Sequence Changes in a Minibinder against a Betaproteobacterial Nucleotidyltransferase Family Protein

The target was a nucleotidyltransferase family protein from unclassified Betaproteobacteria.

Target sequence: MSAELEVLQDALGRLERAGIAYMLTGSLALSYYAEPRMTRDIDLVVECAGRDPERLAALFEPEYYVSEADVARALADRSMFNVLHLEKLVKLDLIVRKEARFRVHEFERRVRVRVAGFDAWIATREDLILSKLIWAEQSGSELQLRDVRALLAGGADLGYLRRWATDLGVADMLEKCLDERHNA

Starting binder sequence: QEILTRREFPDAAREAIEEALEENGAGSSEEIDRAFQEFLLELIESDSDDYDVLESFLERLAERLRR

Folding the sequences together gives this model.
Amino acid sequence: MSAELEVLQDALGRLERAGIAYMLTGSLALSYYAEPRMTRDIDLVVECAGRDPERLAALFEPEYYVSEADVARALADRSMFNVLHLEKLVKLDLIVRKEARFRVHEFERRVRVRVAGFDAWIATREDLILSKLIWAEQSGSELQLRDVRALLAGGADLGYLRRWATDLGVADMLEKCLDERHNA
Amino acid sequence: QEILTRREFPDAAREAIEEALEENGAGSSEEIDRAFQEFLLELIESDSDDYDVLESFLERLAERLRR
Repeated sequence: MSAELEVLQDALGRLERAGIAYMLTGSLALSYYAEPRMTRDIDLVVECAGRDPERLAALFEPEYYVSEADVARALADRSMFNVLHLEKLVKLDLIVRKEARFRVHEFERRVRVRVAGFDAWIATREDLILSKLIWAEQSGSELQLRDVRALLAGGADLGYLRRWATDLGVADMLEKCLDERHNA
Repeated sequence: QEILTRREFPDAAREAIEEALEENGAGSSEEIDRAFQEFLLELIESDSDDYDVLESFLERLAERLRR
């Protein structure tokens, strides 16, 4: 098991024991649905509103470095903070779940799957597509669109995707990715 | 020059950063934590040897603190 997966398993165990709901997203969740690409990033959406920043940071002591000040800021802003494994040199990005309708919906729809010999909650294929479209719209990233095409190739609920893509303002981008899939 | 274990290197790096800050009239807990976090993020992203990353970081930190 890679250092990243060992750290993921350990971090998820700490979250579960503390009763903190989470959802794996980003490149590692992509690897579950599509052909893996090399990544060292671990991205977790966490439902931690109302938690004490000091206790949340302490959850990862002493094996990880966590800035309590950054945790407090992330909770206040509903943004993110880093959790850095000191020995294995692995970074986790813990993203405070936002209250936007899609983000609540995405989190509620998360699924439990088997990854590398342990169970984890991850974003659905469809919601990972939508998240990458949002990011591509904001950043112009070609990499995100490549990931969307890879996710679409495995089959997806197009009705669901089209409804949410319209609400999220990314419908044209979705249709472009679908047209490229059909032309392959 | 001693070969540090993977557990000992982060502690040694933090101590080196603390010393560099103190030598330049800085060294509050907040300053040390910020510099250490900055170093760890560079280390994680680097393909270079751990000690080379630390040495480069300390050089840049010292330059930043002069004045």

All structures and binding effects were predicted from modelled interfaces, and none was measured.

Design 1. Arg6Thr replaced a residue in the binder's first helix that only grazed target Glu87. Predicted binding was level with that of the parent sequence, meaning the best design so far, which stayed in place unless bettered. Thr6 made no persistent contact, suggesting that the arginine had contributed little.

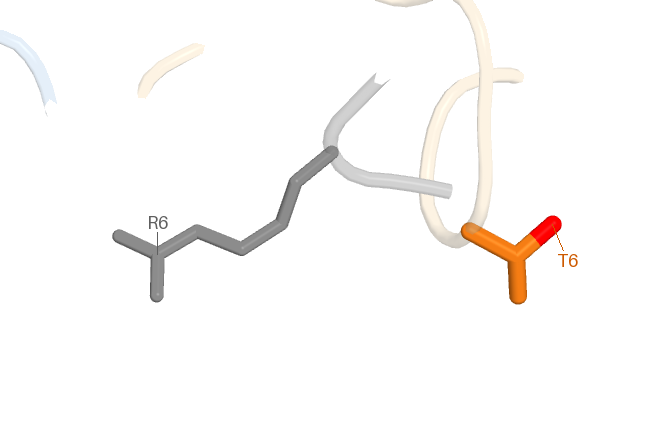
Arg6Thr, with the old binder overlaid on the new pose and no target residue near enough to draw; close-ups show old side chains in gray, new ones in orange and target residues in blue. The close-ups each come from a single predicted structure, whose polar contacts are dashed; a bond that most other predictions lack is treated as absent in the text.

Design 2. Arg6Gln put a neutral amide at the same position beside target Glu87. The predicted binding was essentially unchanged. Gln6 also lacked a lasting contact, so a positive charge here appeared dispensable.

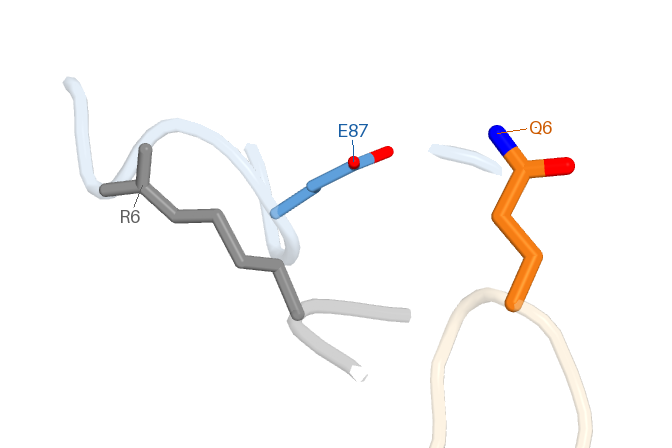
Arg6Gln near target Glu87, with the old binder overlaid on the new pose.

Design 3. Arg6Tyr exchanged the arginine bordering target Glu87 for an aromatic residue. With this change, the complex was predicted to be far weaker. No reliable pose emerged; perhaps this edge accommodated small or flexible side chains but not a rigid ring.

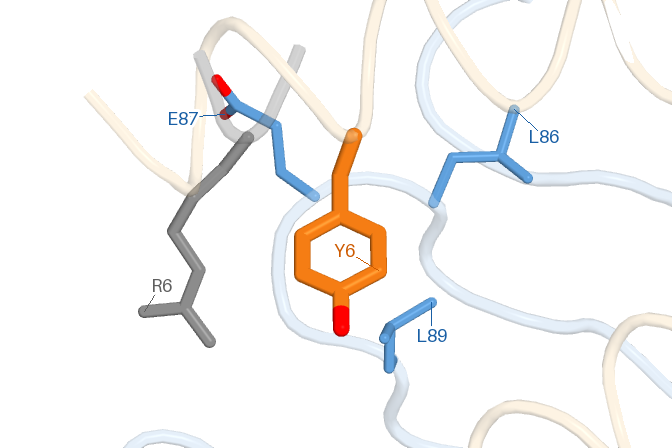
Arg6Tyr with target Leu86, Glu87 and Leu89.

Design 4. Gln37His altered a second-helix residue that lay against target Tyr65 and hydrogen-bonded to target Asp70. The model suggested higher affinity, and this became the parent sequence. His37 kept the Tyr65 contact and traded Asp70 for packing and a hydrogen bond with target Asn82. Its flat, polar ring probably suited a site offering both an aromatic surface and an amide.

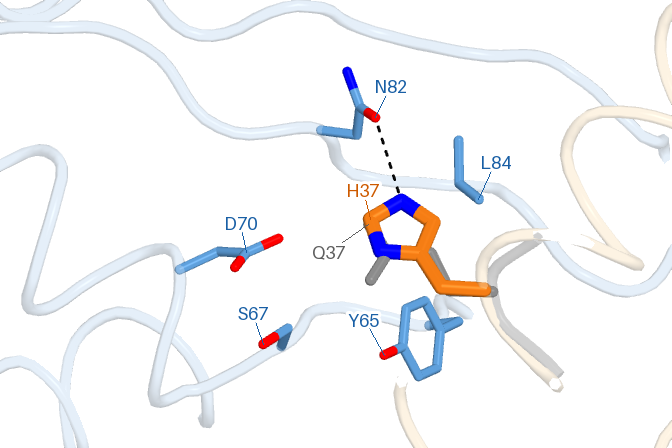
Gln37His with target Tyr65, Ser67, Asp70, Asn82 and Leu84.

Design 5. Glu30Ala removed a second-helix carboxylate that had no regular contact with the target. The resulting binder was predicted to be comparable to the parent sequence. Ala30 was equally uninvolved, consistent with a position outside the interface.

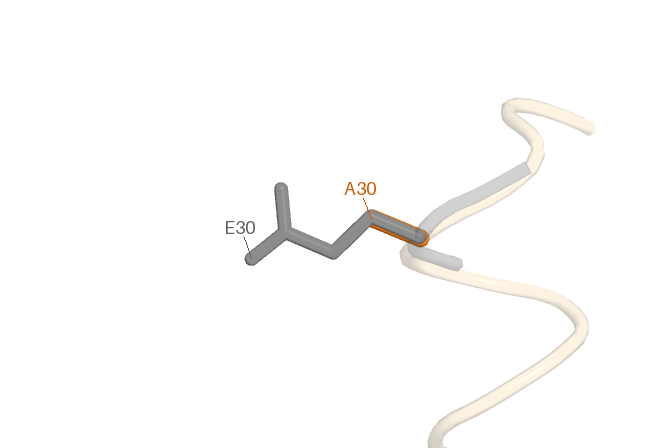
Glu30Ala, with no target residue near enough to draw.

Design 6. Phe36Tyr added a hydroxyl to a second-helix ring resting on target Tyr65. The predicted effect on binding was neutral. Tyr36 preserved that packing, and its hydroxyl apparently added nothing useful.

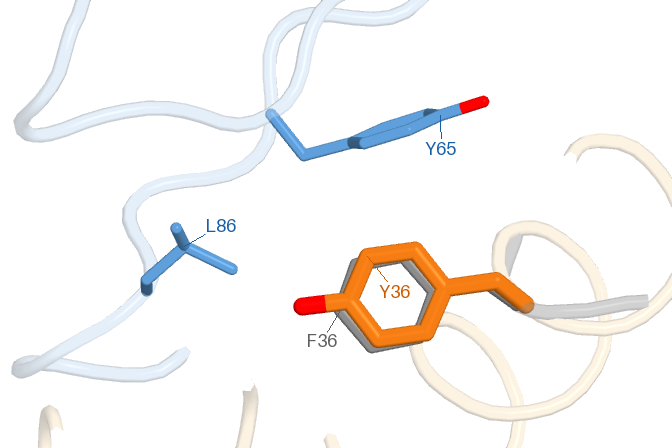
Phe36Tyr with target Tyr65 and Leu86.

Design 7. Leu40Lys changed a second-helix residue nestled against target Tyr65, Leu84 and Leu86. Computed binding was greatly weakened relative to the parent sequence. The model could not place the binder confidently, plausibly because burying a charge against this hydrophobic patch was costly.

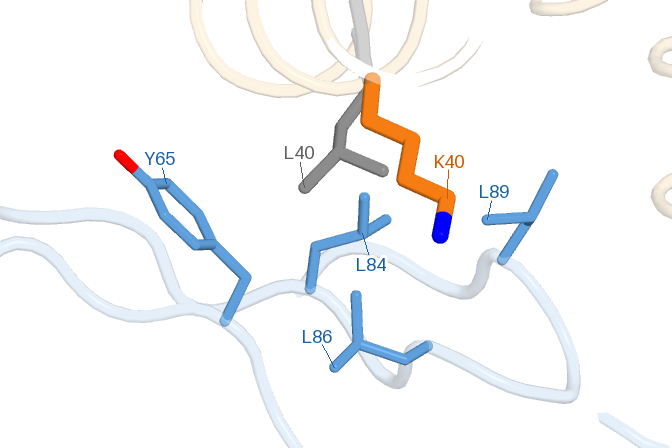
Leu40Lys with target Tyr65, Leu84, Leu86 and Leu89.

Design 8. Phe36Val replaced the ring on target Tyr65 with a short, branched side chain. The modelled complex was much weaker. Val36 scarcely reached Tyr65, which, given the tolerance of tyrosine, suggested that the position needed the reach and broad face of a ring.

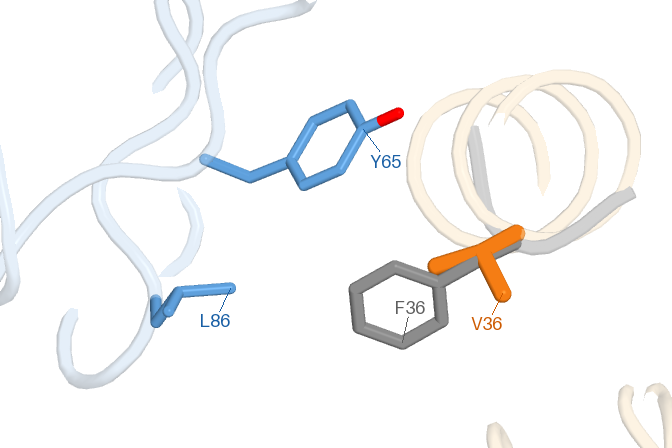
Phe36Val with target Tyr65 and Leu86.

Design 9. Asp33Val changed a second-helix residue joined to target Tyr65 by a backbone hydrogen bond. Predicted affinity fell sharply. No dependable pose was found, and a backbone contact alone did not explain the loss. Valine's branching may have disturbed the helix or crowded its approach to the target.

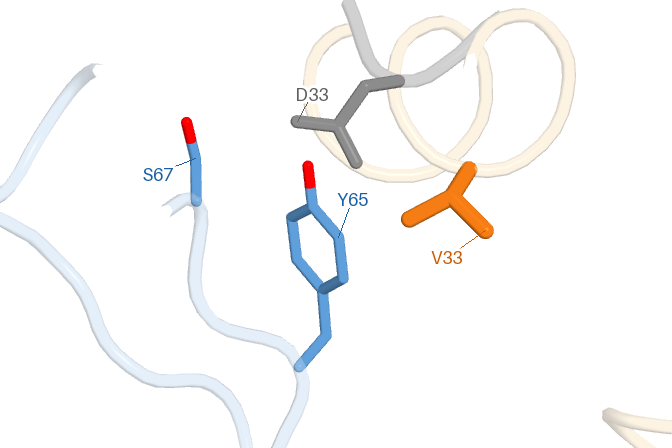
Asp33Val with target Tyr65 and Ser67.

Design 10. Pro10Val replaced a first-helix proline that packed against target Leu86. This binder was predicted to be stronger and became the parent sequence. Val10 only brushed target Leu86 and Leu89, but binder Arg6 gained packing on Leu89, while binder Arg7 gained packing on Leu86 and a backbone hydrogen bond to target Glu87. The benefit therefore seemed indirect: removing proline, which lacks a backbone NH, may have let the helix settle closer.

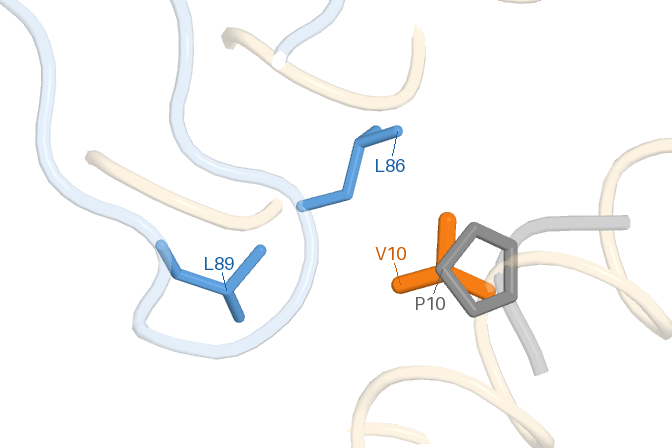
Pro10Val with target Leu86 and Leu89.

Design 11. Ser48Glu introduced a charge at a binder loop position with no stable target contact. The predicted outlook for binding was much as before. Glu48 found no partner either, presumably remaining exposed to solvent.

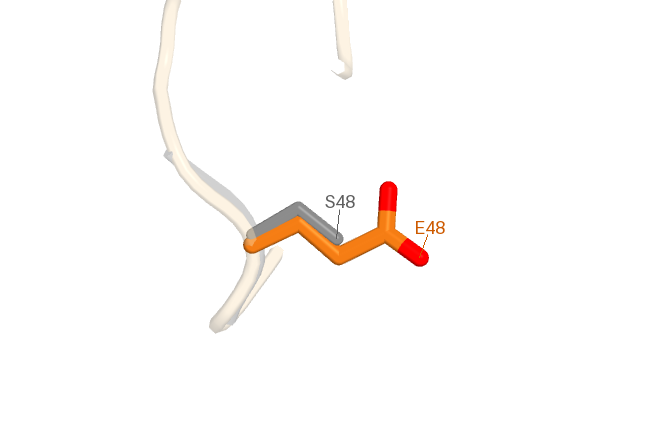
Ser48Glu, with no target residue near enough to draw.

Design 12. Asp47Glu lengthened a binder loop residue that lightly touched target Arg40. Predicted binding weakened relative to the parent sequence. Glu47 packed against Arg40 without forming a salt bridge, and the contacts did not account for the decline.

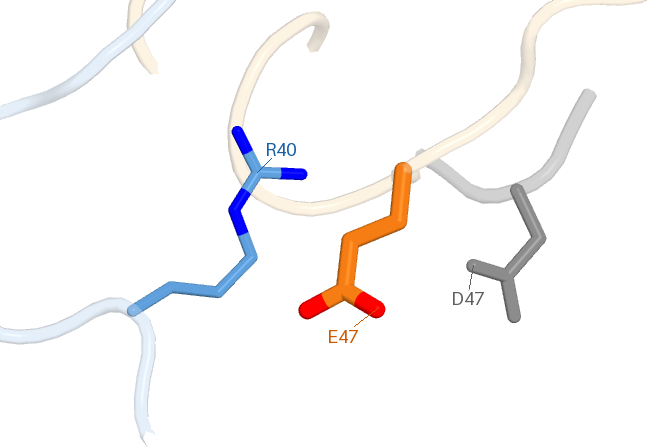
Asp47Glu with target Arg40.

Design 13. Leu41Glu placed an acid where a second-helix leucine had leaned on target Leu84. The complex was computed to be weaker. Glu41 hydrogen-bonded to target Asn82 but gave up Leu84, and binder Arg7 lost its packing on target Glu87. The new polar bond apparently could not repay the lost packing.

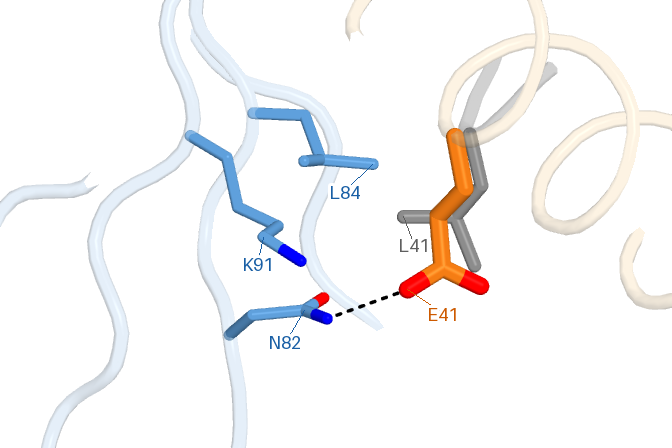
Leu41Glu with target Asn82, Leu84 and Lys91.

Design 14. Arg7Gly removed a first-helix side chain that hydrogen-bonded to the backbone of target Pro62 and packed on target Leu86 and Glu87. The model suggested lower affinity. Gly7 retained only the position's backbone hydrogen bond to Glu87, implying that the side-chain contacts mattered, although glycine may also have loosened the helix.

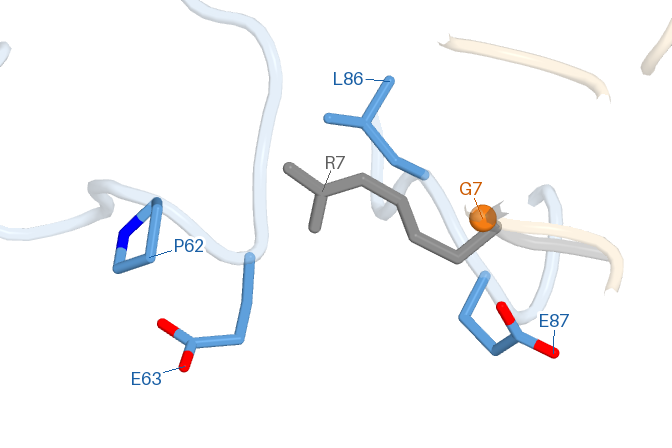
Arg7Gly with target Pro62, Glu63, Leu86 and Glu87.

Design 15. Arg7Ile substituted a hydrophobic residue for the arginine spanning target Pro62, Leu86 and Glu87. This binder was predicted to be weaker than the parent sequence. Ile7 packed on Leu86 and Glu87 but made neither hydrogen bond. Binder Arg6 gained a bond to the Glu87 backbone, while binder Phe36 lost contact with Leu86. Both replacements at position 7 forfeited the link to Pro62, suggesting that arginine's long reach and polar tip were important.

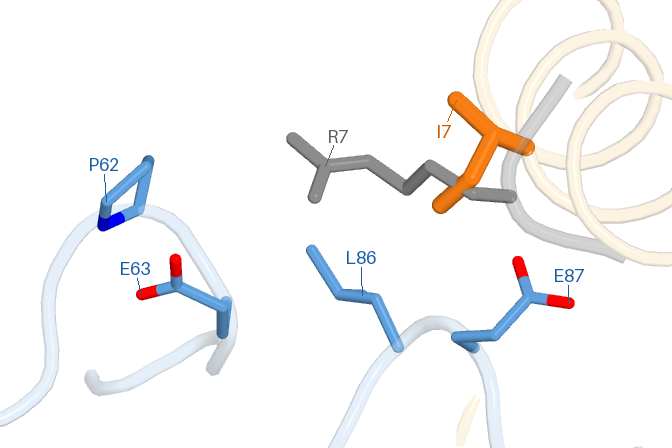
Arg7Ile with target Pro62, Glu63, Leu86 and Glu87.

Design 16. Leu40Ala shortened the side chain that covered target Tyr65, Leu84 and Leu86. The predicted effect on binding was strongly negative. As with lysine, no trustworthy pose resulted, so the site probably required hydrophobic bulk as well as an absence of charge.

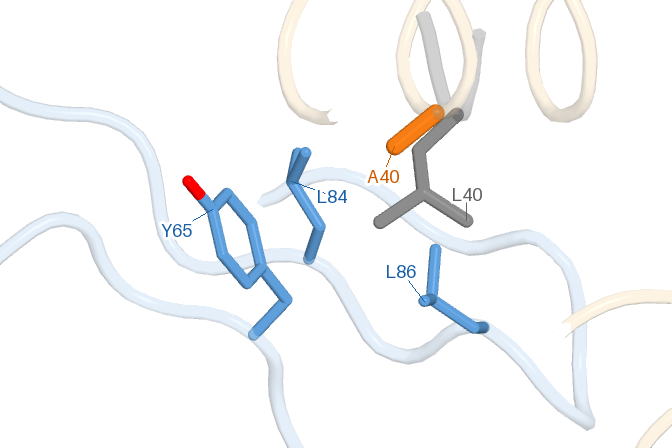
Leu40Ala with target Tyr65, Leu84 and Leu86.

Design 17. Ile44Met changed a second-helix residue in contact with target Leu84, Leu89 and Lys91. Computed binding was weakened. Met44 kept both leucines but lost Lys91; the compact, branched isoleucine probably fitted this surface better than a flexible, unbranched chain.

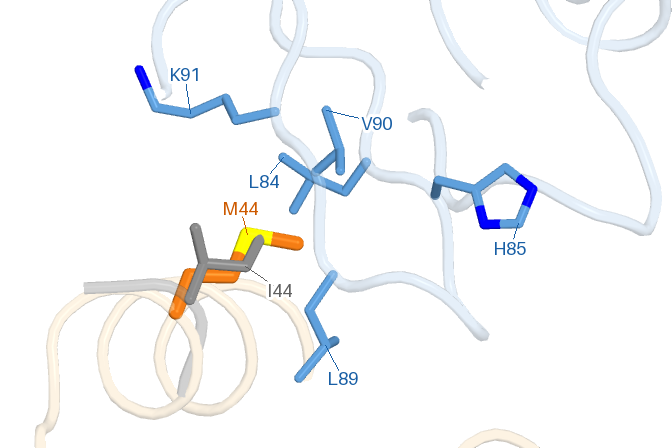
Ile44Met with target Leu84, His85, Leu89, Val90 and Lys91.

Design 18. Arg6Thr was introduced again, now alongside Val10 and His37, in a parent sequence whose Arg6 packed on target Glu87 and Leu89. The complex was predicted to be tighter, and the change was kept. Thr6 held both contacts, possibly at a lower cost in side-chain freedom. Its neutral result in design 1 suggested that the benefit depended on the intervening changes, which had brought position 6 against the target.

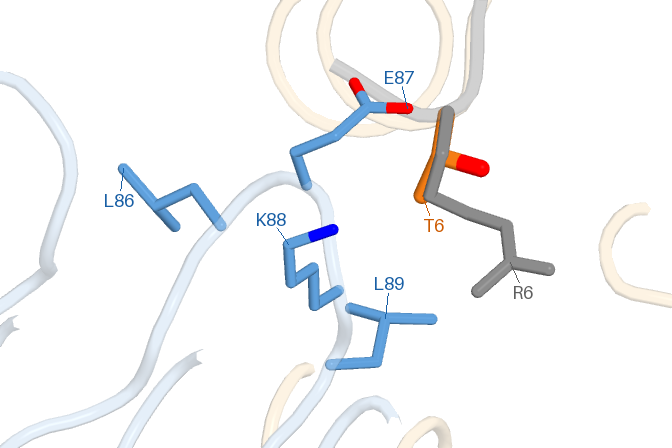
Arg6Thr with target Leu86, Glu87, Lys88 and Leu89.

Design 18 was the best overall, combining Arg6Thr, Pro10Val and Gln37His. Its interface was modelled with confidence, and its predicted binding was far better than that of the starting binder.

Final binder sequence: QEILTTREFVDAAREAIEEALEENGAGSSEEIDRAFHEFLLELIESDSDDYDVLESFLERLAERLRR

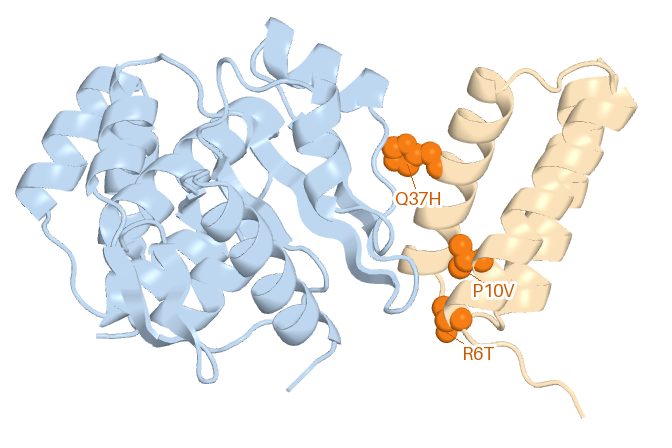
The whole final complex, with the target in pale blue, the binder in pale orange and side chains that differ from the start as orange spheres.

The predictions favored a binder whose second helix covered the hydrophobic surface of target Tyr65, Leu84, Leu86 and Leu89. This called for an aromatic ring at binder position 36, leucines at 40 and 41, and isoleucine at 44, which also reached target Lys91 and made a backbone hydrogen bond to target Arg40. Binder Leu43 packed on Leu89 but was never varied. At the polar margin, histidine at 37 was preferred for contacting both Tyr65 and target Asn82. In the first helix, the models favored arginine at 7 to reach the target's Pro62 backbone, valine over proline at 10 and, in that setting, threonine at 6.

Binder positions 30 and 48 were indifferent to the changes tried. The predictions argued most strongly against lysine or alanine at 40, valine at 33 or 36, and tyrosine at 6. They also disfavored glycine or isoleucine at 7, methionine at 44, and glutamate at 41 or 47, even though both glutamates made a new contact.